The target is a (2Fe-2S)-binding protein: MESPEFHEITLKINGRVHQLSIPSNWTLNDVLRNRLDLTGTKRACDYGGCGSCTVLMNDVDVYSCSILAVEAQKKEIQTIEGLGDSENLHPLQKTFALSYAAQCGWCTPGMIMSAKALLDRNPRPTESEVRAALSGVLCRCTGYSSIVQAVLDAARVMRGET

The starting minibinder is: GNKFERLFNILMVLNETLSKKSFQKIVRKIAKKEGLTKLAERFLKRLEKDPDDYYHQAEVVKDFTREIRKAGKLSKILKRFRKILQ

The predicted pose of the binder on its target:
């Protein structure tokens, strides 16, 4: 089988510009994980059913396994690695860590990215709105109630209502 | 929840949601303050193997938490992590 044609693309990921030569059939997930070693974005089902691959593209949660890398050009991509760092943890990272929200951890990056998309546009979500925002990410290891509470807690922190 | 399970959860979430460099920096900083630098370096080196193998990652984190407990440092380490998370 012949290799696919390589494309020169430019991606903006976590505020950094990357100029890459990648096969034309690579997904955004492939680039993030295999080329850039940004493995916090998970790969499980690879067909858009589980949501563990969720990232933000122009502040909207999307399945990175369902987007070709060439389609992500001229977009602003944010992954879990760009959410916070050792000096400035994001409230979602804090509340998930403190509240037993992630017992197995596999779904956690996808859940946090979907929650971030929600909280950025709705600083006072209801429990129902949180559950709806997280419905695209399957979690097999925990009850959603801990995750929902962690998101609601983070929303309070982000509003300054600690 | 007991202190072991709370520290395990904190480490798992931070390991899964921070860049490798950021997670290592936090672990090293906290371990140094409690005299556990050698233990932390072994932990971080073991985590470098099989980064996509959830069972391996969880086993390594659980072993680290056990070693912290064996050293009598569970409460102190947990308190330091909670300070960062507040």
């Amino acid at each position: 089988m012949e290799s696919p044609e390589f494309h020169e693309i430019t991606l903006k990921i976590n505020g950094r510009v990357h100029q890459l030569s990648i096969p034309s059939n690579w997904t955004l997930n492939d680039v993030l994980r295999n080329r850039l070693d940004l493995t916090g974005t998970k790969r499980a089902c690879d067909y858009g059913g589980c949501g563990s691959c969720t990232v933000l593209m122009n502040d909207v949660d999307v399945y990175s396994c369902s987007i070709l890398a060439v389609e992500a050009q001229k977009k602003e991509i944010q992954t879990i690695e760009g959410l916070g760092d050792s000096e400035n943890l994001h409230p979602l990272q804090k509340t998930f860590a403190l509240s037993y929200a992630a017992q197995c951890g596999w779904c956690t990056p996808g859940m946090i990215m979907s929650a971030k998309a929600l909280l950025d546009r709705n600083p006072r979500p209801t429990e129902s709105e949180v559950r709806a925002a997280l419905s695209g990410v399957l979690c097999r290891c925990t009850g959603y109630s801990s995750i929902v509470q962690a998101v609601l807690d983070a929303a309070r922190v982000m509003r300054g209502e600690t | 929840g007991n202190k072991f399970e709370r520290l395990f959860n904190i480490l798992m979430v931070l390991n899964e949601t921070l860049s490798k460099k950021s997670f290592q920096k936090i672990v090293r900083k906290i371990a140094k303050k409690e005299g556990l630098t050698k233990l932390a370096e072994r932990f971080l080196k073991r985590l470098e193997k099989d980064p996509d193998d959830y069972y391996h990652q969880a086993e390594v984190v659980k072993d680290f938490t056990r070693e912290i407990r064996k050293a009598g440092k569970l409460s102190k380490i947990l308190k330091r992590f909670r300070k960062i998370l507040q």

Every structure and effect described here comes from computational prediction, not measurement.

## Mutant 1

In L14F+T17I+R82Q, the binder's original L14 rests on target L89, T17 touches target I80 and hydrogen-bonds through its backbone to Q93, and R82 grazes target L98. What the edits do, basically, is reduce predicted binding, so the starting design remains the current lead. The larger side chains find new partners, but neighbors on the first helix lose contacts with target F96 and A97, suggesting a less well seated helix.

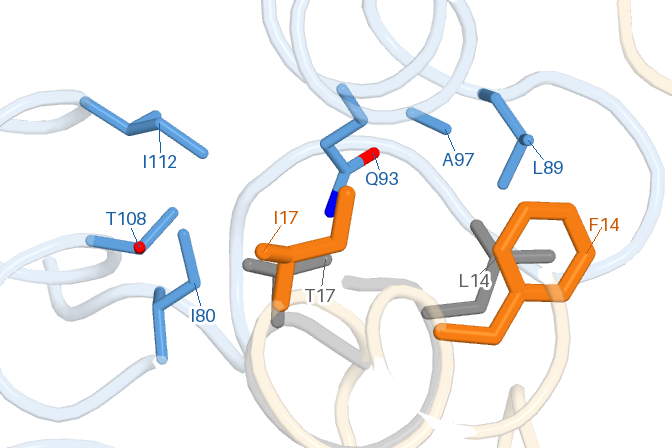
T17I and L14F (old side chains gray, new orange) near target L89, Q93 and A97 (blue). These views use one predicted model apiece and draw its polar contacts as dashes; the text counts only contacts that most of the models share.

## Mutant 2

E16M+Y54P+L85V changes a glutamate paired with target K42, a tyrosine bonded to the target's C104 backbone, and a leucine against target K94, A97 and L98. Applied to the current lead, it is predicted to favor binding and is carried forward. M16 lies across target G105, W106 and P109, P54 meets target C104 and W106, and V85 retains target A97 and L98. Covering the tryptophan may repay the lost polar contacts, though no single edit can take the credit.

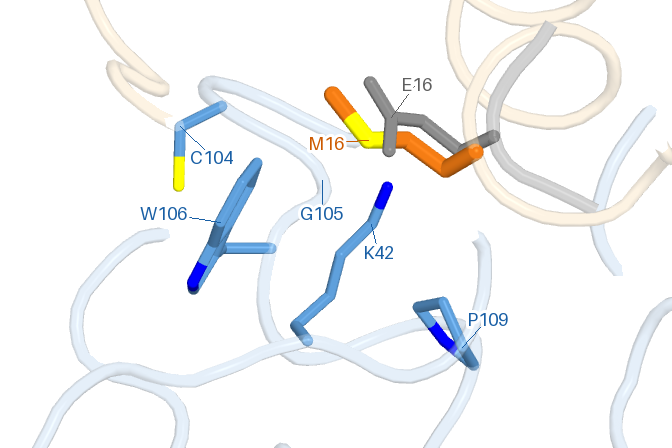
E16M beside target K42, G105, W106 and P109.

## Mutant 3

Q24R+K29R+V60A alters residues with no lasting hold on the target. In predicted binding, it is neither a gain nor a loss, and the current lead stands. R29 forms a salt bridge with target E87 while P54 slips off target C104; the two may cancel, or both may matter little.

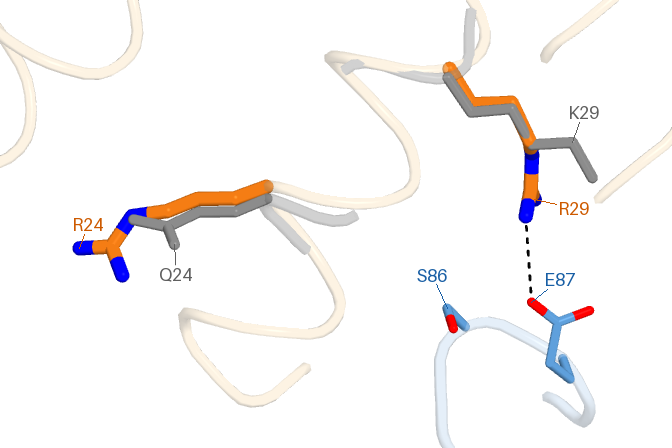
K29R and Q24R, with target S86 and E87.

## Mutant 4

In R6A+T17S+I30V, only T17 is steadily engaged beforehand, nestled against target I80, T108 and I112. Computed affinity turns out about unchanged, and the edits are not kept. Serine preserves the contact with target I80 and the backbone bond to Q93, so a small hydroxyl-bearing residue seems sufficient here.

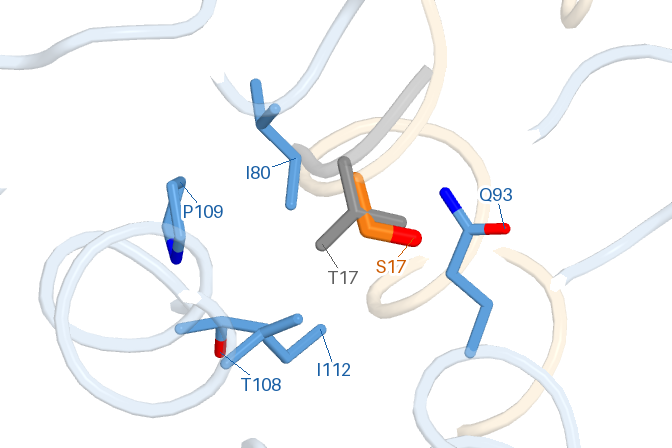
T17S among target I80, Q93, T108 and I112.

## Mutant 5

Next is N9Y+T17L+S22G+K25L. N9 hydrogen-bonds to the target backbone at F96, A97, Y100 and A102, T17 sits by target I80, S22 bonds to target S86, and K25 pairs with target E87. These edits sharply reduce predicted binding and are dropped. The binder cannot be placed reliably, so there are no new contacts to read. One suspect is tyrosine's inability to reproduce the bonds of a compact amide.

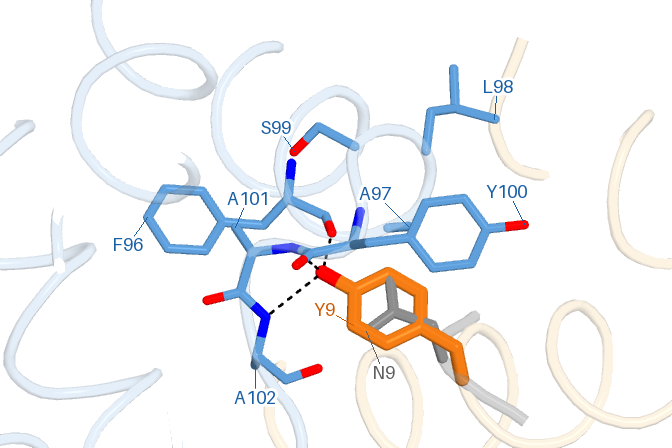
N9Y with the target stretch from F96 to A102.

## Mutant 6

L14Q+T17V+L18W+K25L replaces both leucines on target L89, the threonine by target I80, and the lysine paired with target E87. It strongly disfavors modelled binding and is set aside. Q14 and L25 disengage, V17 lacks the bond to target Q93, and S22 leaves target D85 and S86. Valine is about threonine's size, so the missing hydroxyl may matter, as may crowding by W18.

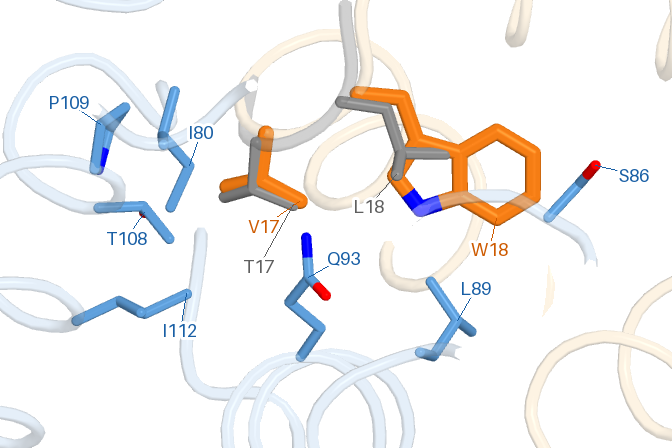
T17V and L18W near target I80, S86, L89 and Q93.

## Mutant 7

N9A+M12E+L18Q removes the backbone-binding asparagine, a methionine on target C104, and a leucine against target D85 and L89. For predicted binding, this is a large step backward, and the current lead holds. A9 merely leans on target Y100, and although Q18 bonds to target Q93, L14 loses target L89. One new hydrogen bond probably cannot replace the asparagine's network.

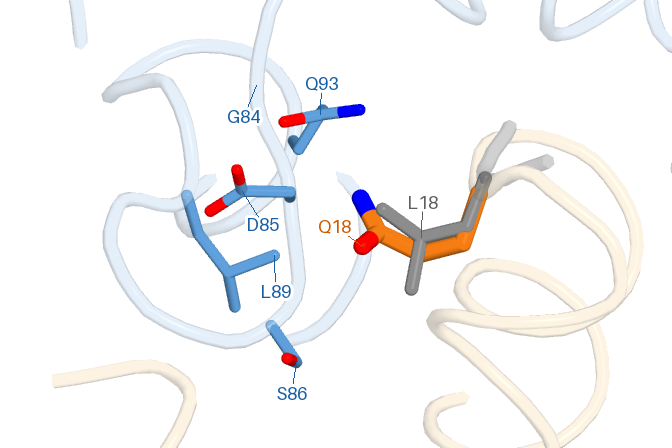
L18Q beside target D85, L89 and Q93.

## Mutant 8

In E5N+F8Y+K29R+T65I, F8 only brushes target A102 and Q103, and the others make no stable contact. Predicted affinity turns out higher, making this the current lead. Y8 settles against target Q103 and hydrogen-bonds to its backbone, while R29 again pairs with target E87. That pair brought no net gain in mutant 3, so the tyrosine is a plausible contributor, though it is not tested alone.

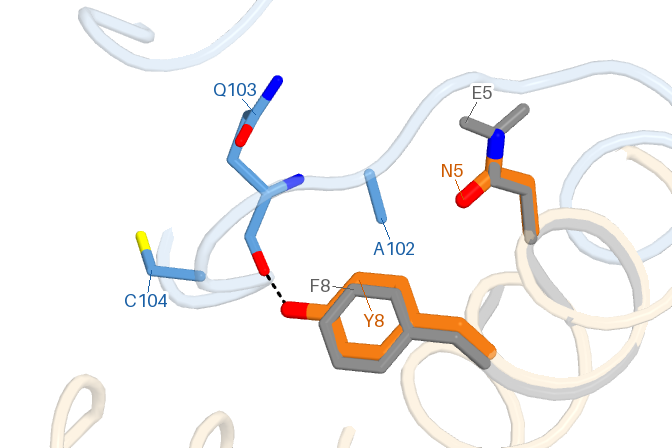
F8Y and E5N, with target A102, Q103 and C104.

## Mutant 9

Y8S+K20H+K25V changes that tyrosine, a lysine skimming target D37, and another touching target S86 and E87. It basically leaves predicted binding as it was and is not adopted. S8 lets go and V25 cannot form the salt bridge, but H20 bonds to target T39 and T17 gains a bond to target Q93. Either these compensate or the lost contacts are modest ones.

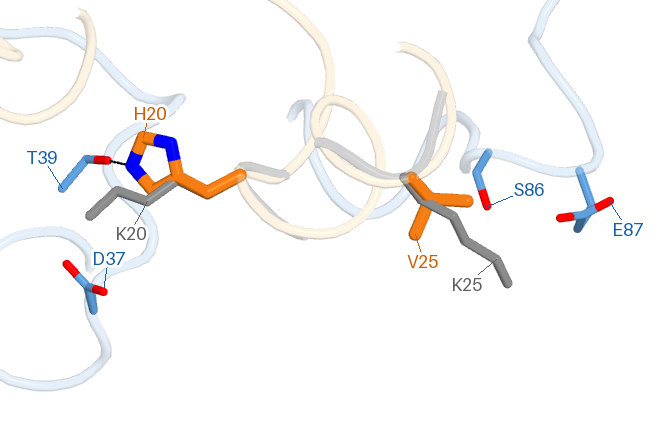
K25V and K20H, with target D37, T39, S86 and E87.

## Mutant 10

In M12K+K25Q+I26G+V85I, M12 starts on target C104, K25 and I26 on target S86, and V85 on target A97 and L98. The combination disfavors computed binding and is discarded. K12 bonds to the target's C104 backbone and I85 reaches target K94, but Q25 disengages and G26 hardly reaches the target. A looser hold around target S86, perhaps worsened by glycine in a helix, may explain it.

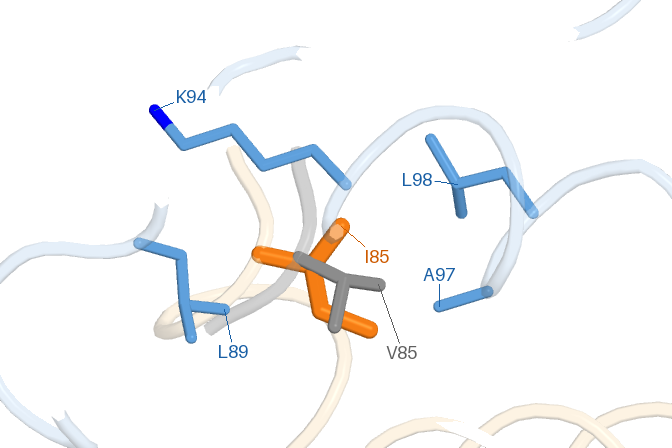
V85I near target K94, A97 and L98.

## Mutant 11

V13R+L14I+Q86S alters a valine on target F96 and A97, a leucine on target L89, and a glutamine on target L98. In predicted binding it falls far behind the current lead, which stays. R13 makes hydrogen bonds to target F96, S99 and T108, yet I14 barely reaches the target and I10 loses target A97. Burying a large charged group likely costs more than those bonds return.

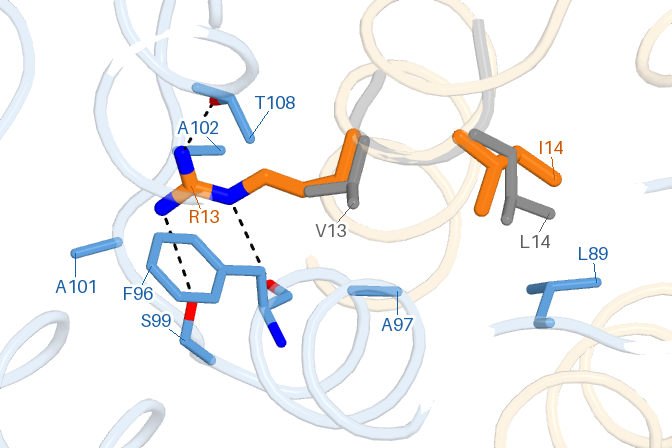
V13R and L14I among target L89, F96, A97 and T108.

## Mutant 12

N9F+L18R+P51I+A58T replaces the backbone-binding asparagine, the leucine on target D85 and L89, and residues grazing target W106 and Q103. Modelled affinity turns out much lower, and nothing is kept. F9 touches target Y100 and A102 without hydrogen bonds. R18 bonds to the target's L83 and D85 backbone while S22 loses that loop, so arginine may be displacing a useful neighbor.

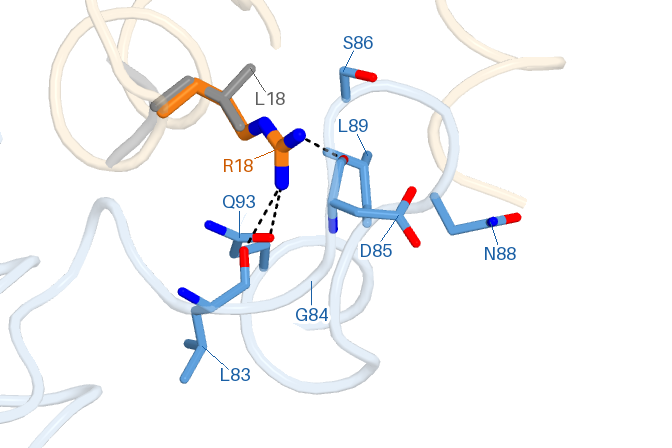
L18R beside target L83, D85, L89 and Q93.

## Mutant 13

In T17W+L18S+P51L+Q86I, the old residues respectively sit among target I80, T108, P109 and I112, cover L89, skim W106, and touch L98. The edits greatly reduce predicted binding and are dropped. W17 touches target I80, L89 and Q93, S18 makes little contact, and V13 leaves target F96. Tryptophan appears too bulky for threonine's niche.

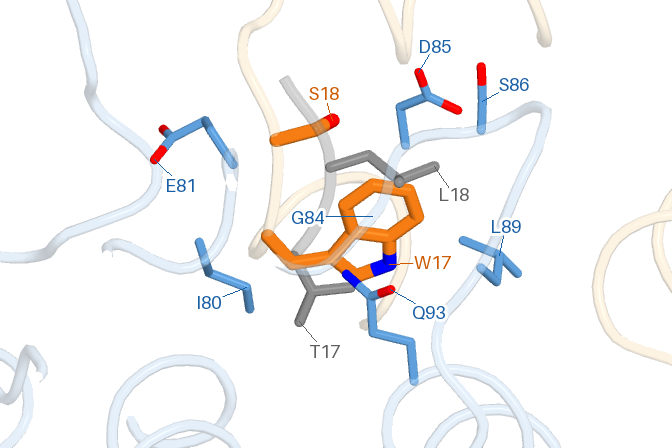
T17W and L18S near target I80, E81, L89 and Q93.

## Mutant 14

L14V+T17L+S22Q+P54F changes the leucine on target L89, the same threonine, the serine bonded to target S86, and the proline on target C104 and W106. It is predicted to disfavor binding heavily, leaving the current lead in place. V14 falls short of the target, F54 loses target W106, and Q22 finds other hydrogen bonds. L17 meets target F96 and A97, possibly levering the helix, since Y8 and N9 each lose a bond.

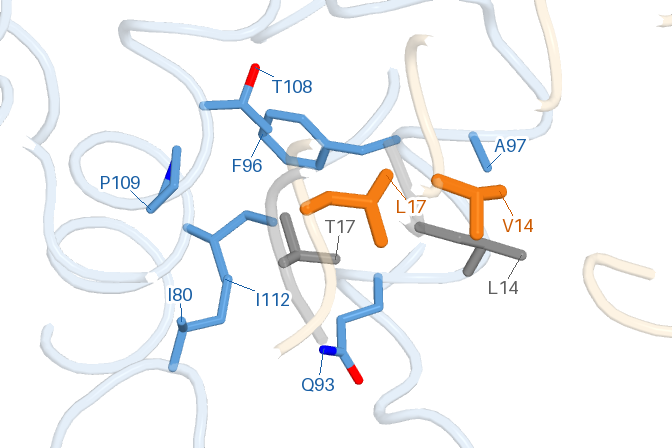
T17L and L14V with target Q93, F96, A97 and T108.

## Mutant 15

I30V+K45R+L47V involves residues without persistent target contacts. Predicted binding is neither better nor worse, and the current lead is retained. The replacements do not engage the target either, which probably explains the result.

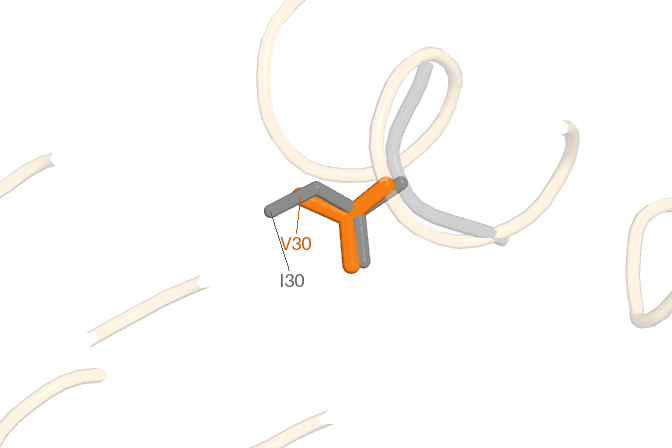
I30V, with no target residue close enough to show.

## What this target wants

The best design is mutant 8, carrying E16M+Y54P+L85V and E5N+F8Y+K29R+T65I, and it is predicted to bind far better than the start.

Its sequence is: GNKFNRLYNILMVLNMTLSKKSFQKIVRRIAKKEGLTKLAERFLKRLEKDPDDPYHQAEVVKDFIREIRKAGKLSKILKRFRKIVQ

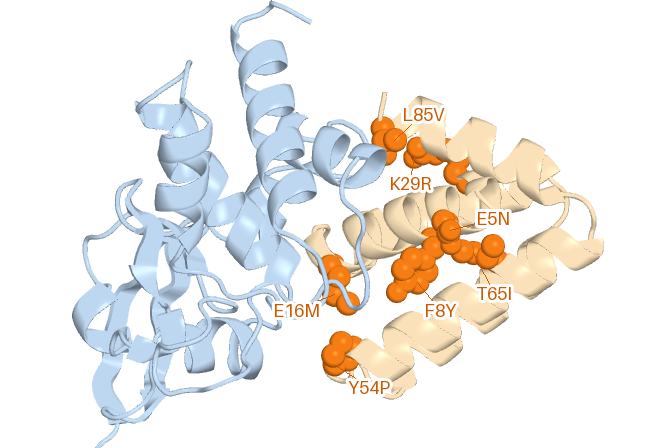
The final complex, with the target pale blue, the binder pale orange, and side chains changed from the start as orange spheres.

Because edits always come in groups, preferences at single positions are inferences. The predictions favor an interface carried by the binder's first helix: asparagine at 9 to bond with the target backbone, a compact nonpolar residue at 13 against target F96 and A97, and threonine or serine at 17. Leucines at 14 and 18 cover target L89, while S22 and I26 hold the loop around target S86.

They also favor methionine at 16 and proline at 54 around target W106, introduced together with valine at 85. The binder's Y8, K25 and R29 add polar contacts that look more negotiable.

What they argue against is losing the amide at 9, placing hydrophobic or bulky residues at 17, putting a large charge at 13, or exchanging the two leucines, even where the replacement offers new hydrogen bonds.